# Substitutions in a nanobody against a DUF2281 domain-containing protein

The target was a bacterial DUF2281 domain-containing protein.

Target sequence: MTNFHHGKITLEVPDELSEQLLRIGDRLPDLLALSLQQPLLPTKIYHDILDFLTSKPTPEQIIAFRPTAQMQERLNTLLIKSETGELTGTEKQELDEYERIEHLIIMLKAGSLPYLER

Starting nanobody, numbered sequentially along the chain: QVQLVETGGGLVQPGGSLRLSCTASGFTFRNYDMNWVRQAPGKGLEWLSGILRRTGRSSYADSVKGRFTISRDNAKNTLYLQMNSLQPDDTAVYFCARAEQPFNPANVDDLDYWGQGTQVTVSS

Structure prediction before any mutation:
């Protein structure tokens, strides 16, 4: 039965938040899952992403969003370990989580492209 | 040295299909996100699609969603773009490009190595 694998929650939210959530659209379940799980990444990364998304960023600001220096340094370390065969199981899970977050950001940037002059 | 080489371009009638390939060398291909970008005559660069390094998750610009499919074969160091339902507006030079760093998708300024491009012309 599909009810065992699919839940529905209804919330009342301020109008400004509702507008932001609609722009997030189909990506909202993944964003919520990232927010609720015990992350292998530094908690600051999740908070920075959520703070950014709720700040009502313009399409230009979304496209310009960049990894923090902390994200870049950690990812580079993990990639080196992956190349040398030194990646632990926990570190592999961390890499997978980076890719999940990266995919979310890519989809947000792609949704913003029609509003830019290219 | 990092090298990306696109093949598969050509002349096609409207409604037709093409498959582009991009062969990579000089870096550990499976560790980098890869992208397709095009430049129509007299126009700027347009990011089309990206594909993540390990999981193969993909994303598309609205202009090509549903018509184009990105894929990769890490064992062959090769990136692909299947293009269906081609129209004259799809005429462009198509580039394969490597993402410089994580979280750099959909912004052509963040692509560090580019192929020389392959011409696609859609015309009667």
């Amino acid at each position: 039965m599909t009810n065992f694998h699919h839940g529905k929650i209804t919330l009342e939210v301020p109008d400004e938040l509702s507008e932001q959530l609609l722009r997030i659209g189909d990506r909202l379940p993944d964003l919520l899952a990232l927010s609720l799980q015990q992350p292998l990444l530094p908690t600051k990364i999740y908070h920075d992403i959520l703070d950014f998304l709720t700040s009502k960023p313009t399409p230009e600001q979304i496209i310009a969003f960049r990894p923090t220096a902390q994200m870049q340094e950690r990812l580079n370390t993990l990639l080196i370990k992956s190349e040398t065969g030194e990646l632990t199981g926990t570190e592999k899970q961390e890499l997978d989580e980076y890719e999940r977050i990266e995919h979310l950001i890519i989809m947000l940037k792609a949704g913003s492209l029609p509003y830019l002059e290219r | 040295q990092v090298q990306l080489v696109e093949t598969g371009g050509g002349l096609v009638q409207p409604g037709g299909s093409l498959r582009l390939s991009c062969t990579a060398s000089g870096f550990t291909f499976r560790n980098y996100d890869m992208n397709w970008v095009r430049q129509a005559p007299g126009k700027g660069l347009e990011w089309l699609s990206g594909i993540l390094r390990r999981t193969g998750r993909s994303s598309y610009a609205d202009s090509v969603k549903g018509r184009f499919t990105i894929s990769r074969d890490n064992a062959k160091n090769t990136l692909y773009l299947q293009m269906n339902s081609l129209q004259p507006d799809d005429t462009a030079v198509y580039f394969c490009a490597r993402a410089e760093q994580p979280f750099n998708p959909a912004n052509v300024d963040d692509l560090d190595y580019w192929g020389q491009g392959t011409q696609v012309t859609v015309s009667s």

All the structures and outcomes described here were computed, and none was measured in an experiment.

## D110E

The first mutant lengthened Asp110, in the binder's CDR3, which formed a salt bridge with target Arg66. In the prediction, it seemed to bind about as strongly as the starting nanobody. Glu110 kept the bridge and also lay against Arg66, while binder Pro105 lost contact with target Ile106. Either acid could apparently reach the arginine, and aspartate was retained.

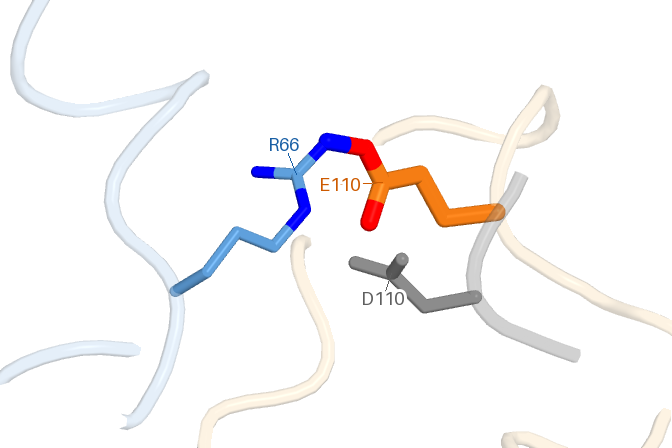
D110E beside target Arg66, with the old side chain in gray, the new one in orange and the target in blue. Only one of the repeated predictions is pictured each time, with dashes for its possible hydrogen bonds; a bond that most other predictions lack is treated as absent in the text.

## R57L

Arg57 in the binder's CDR2, which rested against target His103, became leucine. Under R57L, predicted affinity went up, and the mutant became the parent sequence.

Leu57 still rested on His103. Binder Phe103 gained contact with target Phe65, and binder Ala106 with target Leu113, although binder Arg54 lost its salt bridge to target Glu99. Leucine may cover the histidine ring as well as arginine does, with less flexibility to lose and no charge to desolvate.

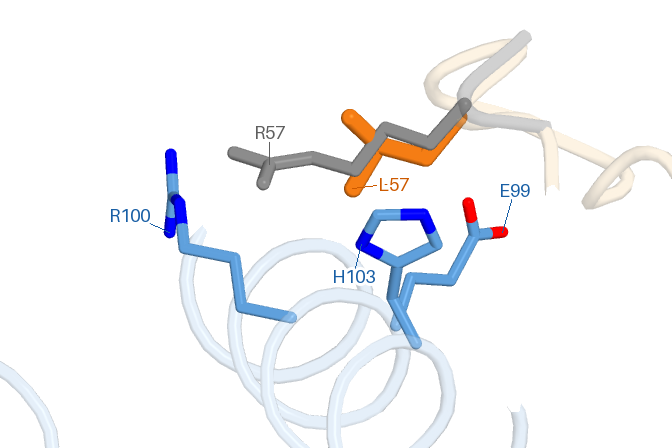
R57L with target Glu99, Arg100 and His103.

## P102W/N104Q

This mutant changed CDR3 at Pro102, which touched target Gln72 and Leu75, and at Asn104, which had no lasting partner. The computed verdict was weaker binding than the parent sequence, so neither substitution was kept.

Trp102 reached target Pro67, Leu75, Tyr98 and Glu102, and Gln104 met target Ile106 and Lys109, with a backbone hydrogen bond to the lysine. However, the nanobody shifted, and its Phe103 came away from target Met71. The added bulk, or the loss of proline's constraint, may have disturbed the loop's fit.

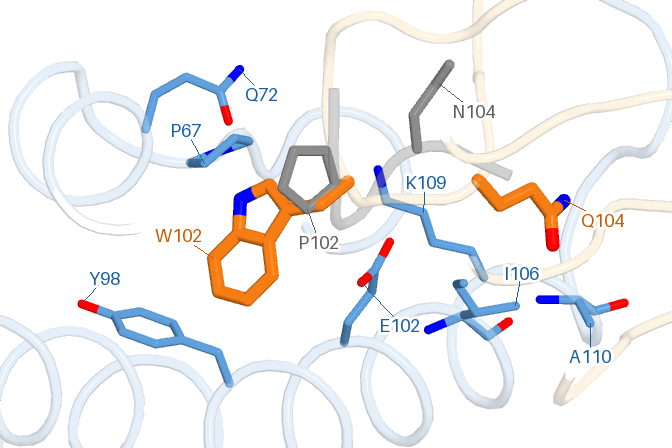
P102W/N104Q among target Pro67, Gln72, Tyr98, Glu102, Ile106 and Lys109.

## D33S/R53D

Asp33 in CDR1 sat near the like charge of target Glu102, while Arg53 in CDR2 formed salt bridges with target Glu99 and Glu102. Replacing them with serine and aspartate was modelled as a strongly affinity-reducing change, and the pair was dropped.

Ser33 only grazed Glu102, and Asp53 put a negative charge beside Glu99. Turning attraction into repulsion at position 53 probably outweighed any relief at position 33, though this mutant could not separate the two.

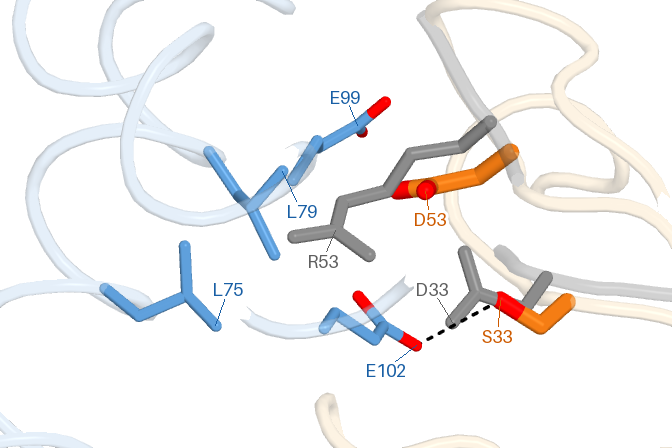
D33S/R53D with target Leu75, Leu79, Glu99 and Glu102.

## L52I

Leu52 in CDR2, lying against target Glu99, Glu102 and His103, was exchanged for its isomer. The mutant appeared, as modelled, to bind about as well as the parent sequence, which stayed unchanged. Ile52 held the same neighbours and added target Ile106, while contacts elsewhere were both gained and lost. Moving the branch point seemed to matter little by itself.

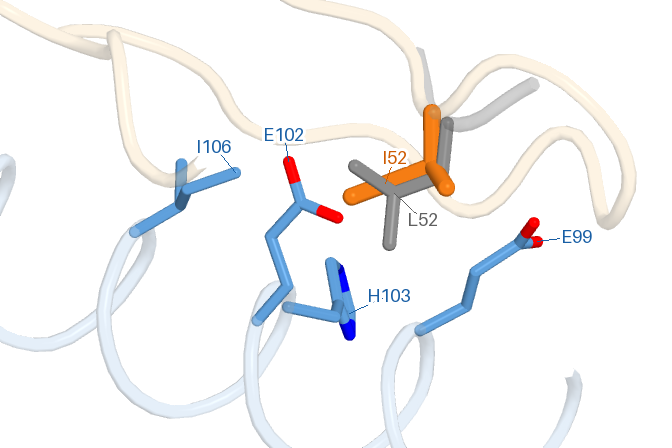
L52I against target Glu99, Glu102, His103 and Ile106.

## L52Y

The same leucine, seated on the target helix at Glu99, Glu102 and His103, next became tyrosine. Predicted affinity fell sharply, and the substitution was discarded. The nanobody could not be placed on the target with any confidence, so there were no new contacts to interpret. A plausible inference is that the ring was too large for the space between CDR2 and the helix.

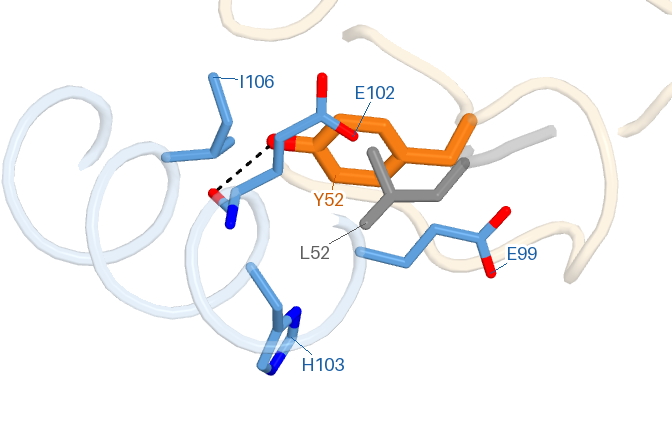
L52Y with target Glu99, Glu102, His103 and Ile106.

## L52I/T55S

L52I was tried again, now with serine replacing binder Thr55, which leaned on target Glu99 and hydrogen-bonded to it through backbone and side chain. The prediction came back as improved binding, and both substitutions entered the parent sequence.

Ile52 again reached target Ile106. Ser55 kept the hydrogen bonds, but neither it nor binder Arg53 now pressed against Glu99. Since L52I alone had been neutral, the gain pointed to Ser55, by itself or together with Ile52. The contacts did not make the reason clear.

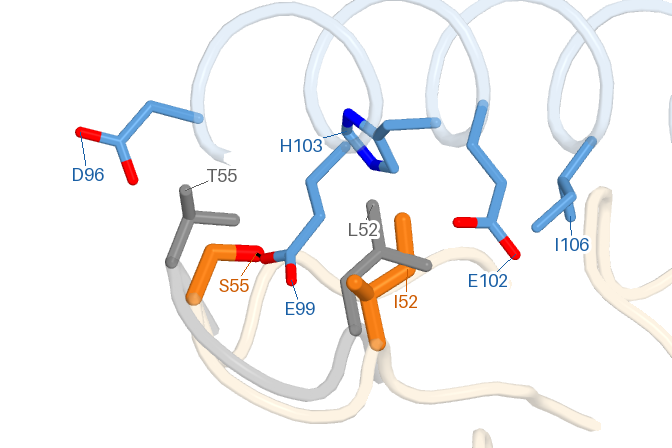
L52I/T55S along target Asp96, Glu99, Glu102, His103 and Ile106.

## S58Q

Ser58 in CDR2 made a backbone hydrogen bond to target His103. Glutamine here was computed to be an affinity-neutral change and was not carried forward. Gln58 preserved the bond, although binder Ile52 slipped off target Ile106. A contact made through the main chain probably asks little of the side chain.

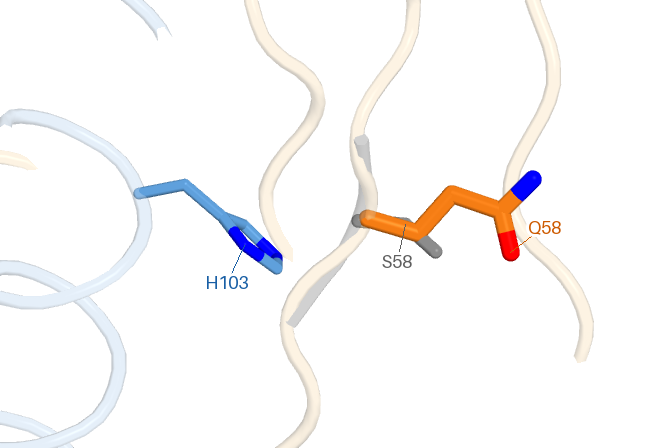
S58Q next to target His103.

## R53N

Binder Arg53, salt-bridged at this stage to target Glu102, was changed on its own to asparagine. The mutant was predicted to bind far less strongly than the parent sequence, so arginine stayed.

Asn53 only brushed target Leu79 and Glu99. Binder Ser55 also lost its hydrogen bonds to Glu99, and binder Phe103 its backbone bond to Glu102. Because even a neutral replacement was so costly, arginine's reach and positive charge likely helped hold both CDR2 and CDR3 against this acidic patch.

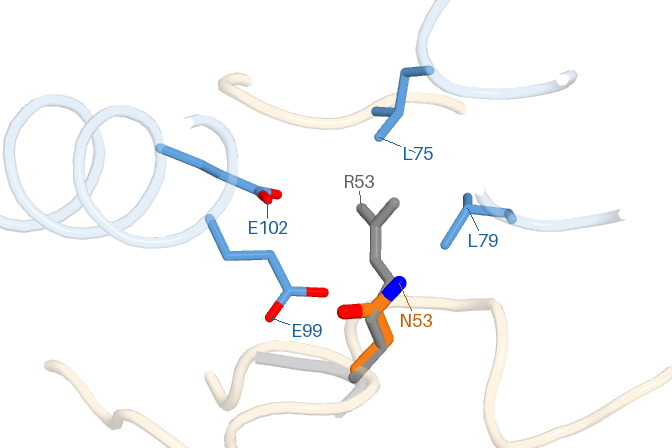
R53N with target Leu75, Leu79, Glu99 and Glu102.

## F103P

Phe103 in CDR3 nestled among target Phe65, Pro67, Met71 and Glu102, with a backbone hydrogen bond to the glutamate. With proline in its place, modelled affinity went down, and the mutant was set aside. Pro103 touched only Glu102, without the bond. Proline has neither an aromatic ring nor a backbone NH, and either absence could have contributed.

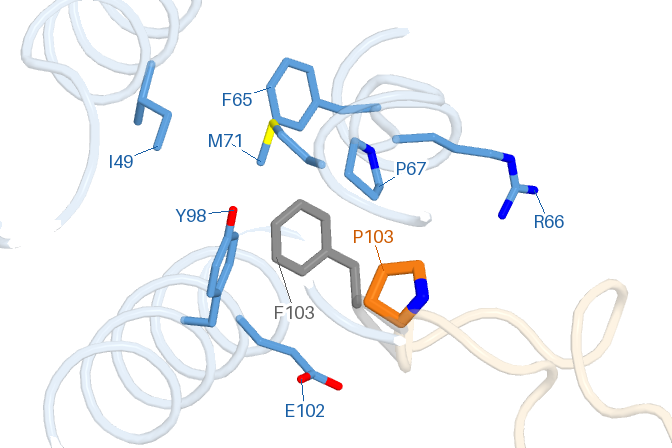
F103P among target Phe65, Arg66, Pro67, Met71, Tyr98 and Glu102.

## N31S/D110L

Serine replaced binder Asn31, which touched target Leu79 and hydrogen-bonded to target Glu83, and leucine replaced binder Asp110, the partner of target Arg66. The computed result was weakened binding, leaving the parent sequence as it was.

Ser31 scarcely reached either neighbour, and Leu110 lay against Arg66 with no charge to pair with it. Each substitution removed a polar interaction, so either or both could have been responsible.

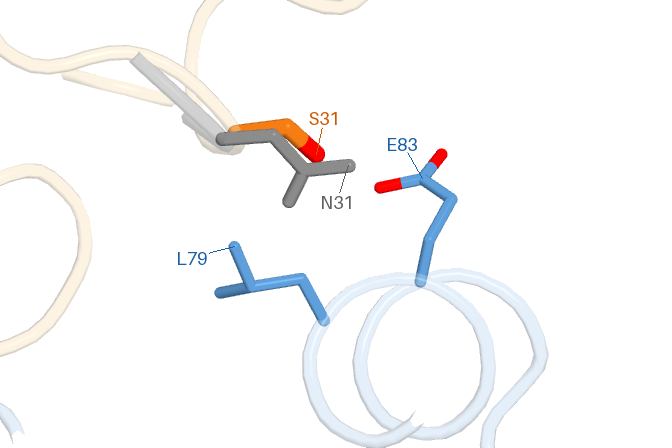
The N31S substitution beside target Leu79 and Glu83.

## P105G

Pro105 in CDR3, which leaned on target Lys109, became glycine. This was predicted to be an affinity-enhancing change, and it joined the parent sequence.

Gly105 itself made only glancing contact with target Ile106 and Lys109, and binder Ile52 lost Ile106. But binder Phe103 now reached target Leu75, binder Asn107 hydrogen-bonded to the backbone of target Ile63, and binder Arg53 settled back against target Glu99. Glycine's freedom may have let the loop seat its other residues better.

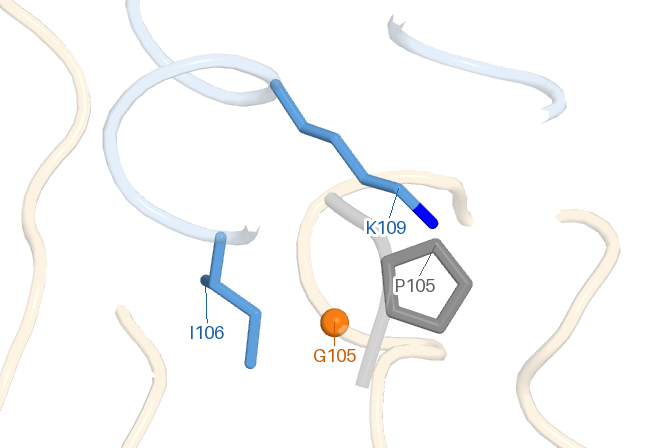
P105G near target Ile106 and Lys109.

## S55T/S58N

In CDR2, Ser55, hydrogen-bonded to target Glu99, reverted to threonine, and Ser58, with its backbone bond to target His103, became asparagine. Predicted binding looked much like that of the parent sequence, so both serines stayed.

Those bonds survived, and Thr55 added contact with target Asp96 and Glu99, while binder Asn107 lost its bond to target Ile63. Serine's earlier apparent advantage at position 55 may therefore have depended on context, or been offset here by Asn58.

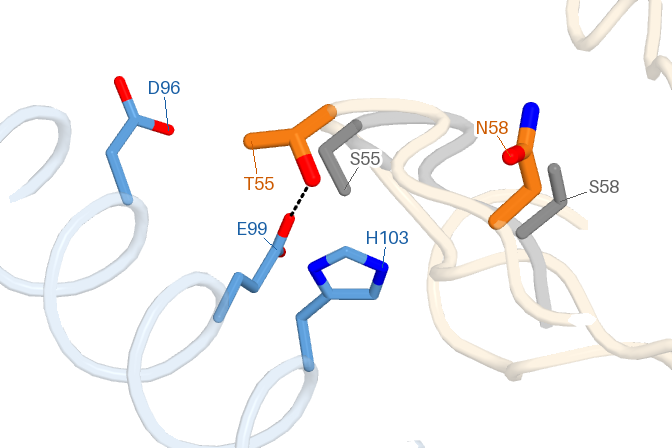
S55T/S58N with target Asp96, Glu99 and His103.

## F103D

Binder Phe103 by now touched target Phe65, Pro67, Met71, Leu75, Ile101, Glu102 and Ile105, with backbone hydrogen bonds to target Glu102 and Lys109. Under F103D, computed affinity dropped, and phenylalanine was retained.

Asp103 kept only the contact with Pro67, and a new hydrogen bond from binder Asn104 to target Arg66 evidently did not compensate. A small carboxylate is poorly suited to a largely nonpolar pocket. Together with the proline mutant, this suggested that the pocket needed filling.

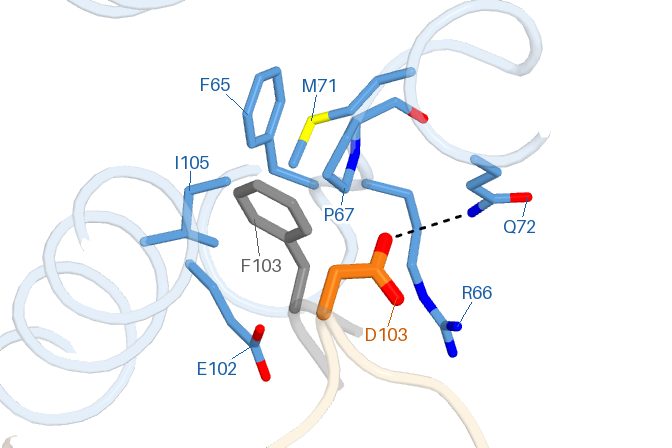
F103D among target Phe65, Arg66, Pro67, Met71, Glu102 and Ile105.

## R30K

Arg30 in CDR1, which only skimmed target Glu83, became lysine. The prediction was essentially unchanged binding, and the substitution was not adopted. Lys30 had no persistent partner, consistent with a peripheral position. The salt bridge from binder Arg53 to target Glu99 and the hydrogen bond from binder Asn107 to target Ile63 disappeared without evident cost.

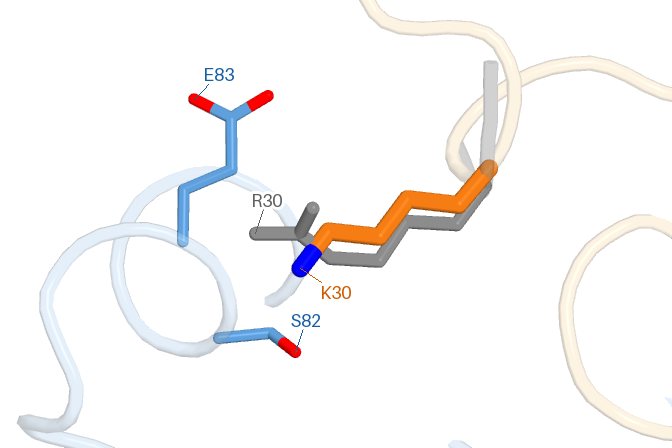
R30K near target Ser82 and Glu83.

## I52T

Binder Ile52 lay against target Glu99, Glu102 and His103. Changing it to threonine was modelled as neutral for affinity, and isoleucine remained. Thr52 touched only Glu99 but hydrogen-bonded to it, perhaps making up for the lost packing. Set beside leucine, isoleucine and tyrosine, this suggested that modest size mattered more here than strict hydrophobicity.

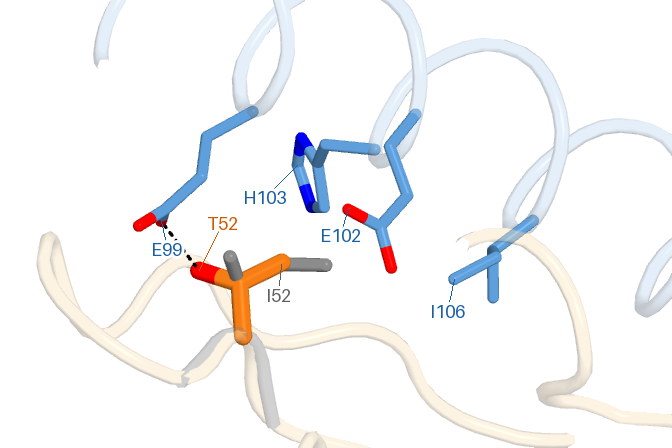
I52T against target Glu99, Glu102, His103 and Ile106.

## N104A/G105P

In CDR3, alanine replaced Asn104, which lightly touched target Arg66 and Lys109, and proline returned in place of Gly105, which grazed target Ile106 and Lys109. In the model, this mutant seemed to bind less strongly than the parent sequence, and it was dropped.

Ala104 hardly met Lys109. Pro105 and binder Ile52 both rested on Ile106, but binder Phe103 lost target Leu75, and binder Thr28 lost target Glu83. This fitted the idea that proline restricted the loop's seating, although Ala104 could have contributed.

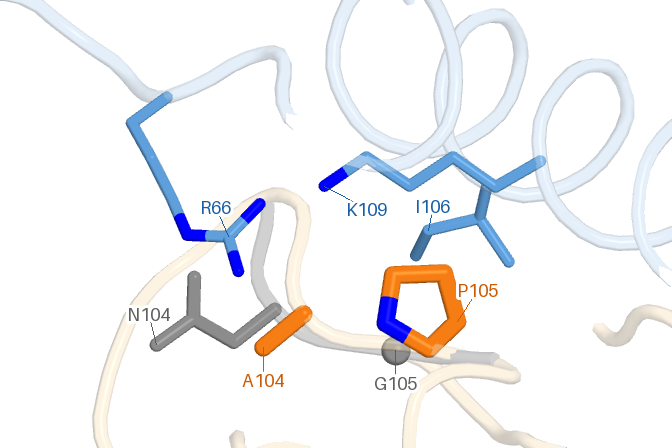
N104A/G105P with target Arg66, Ile106 and Lys109.

## L52I/T55S/R57L/P105G

The best design carried these four substitutions. It was predicted to bind far more strongly than the starting nanobody, with a confidently modelled interface.

Final sequence: QVQLVETGGGLVQPGGSLRLSCTASGFTFRNYDMNWVRQAPGKGLEWLSGIIRRSGLSSYADSVKGRFTISRDNAKNTLYLQMNSLQPDDTAVYFCARAEQPFNGANVDDLDYWGQGTQVTVSS

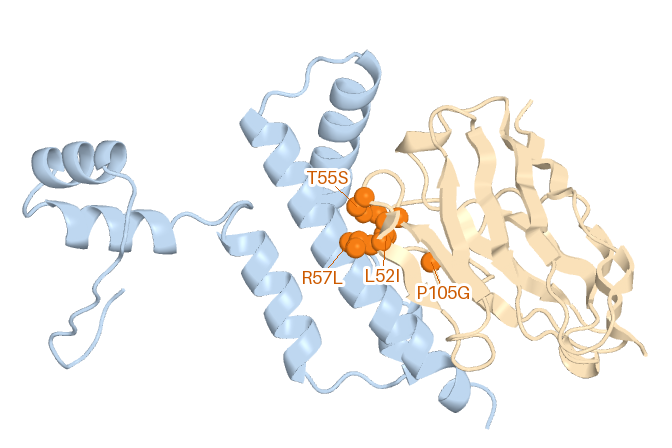
The whole final complex, with the target in pale blue, the binder in pale orange and the side chains that differ from the start as orange spheres.

## What this target wants from a binder

The predictions favored positive charge in CDR2 facing the target's acidic helix, with binder Arg53 pairing with Glu99 and Glu102, and binder Arg54, never varied, with Asp96 and Glu99. Around these, they favored a modest side chain at binder position 52, a small hydroxyl-bearing residue at 55, and leucine over arginine at 57. Positions 30 and 58 tolerated the substitutions tried.

In CDR3, they favored phenylalanine at 103 to fill the target's nonpolar pocket, and glycine over proline at 105. An acid at binder position 110 facing target Arg66, and binder Asn31 facing target Glu83, looked worth keeping, though those interactions were only directly removed together.

The predictions argued most strongly against losing binder Arg53 or putting a ring as large as tyrosine at position 52. They also disfavored proline or aspartate at 103, and the bulkier P102W/N104Q pair, whose new contacts came with a shifted pose.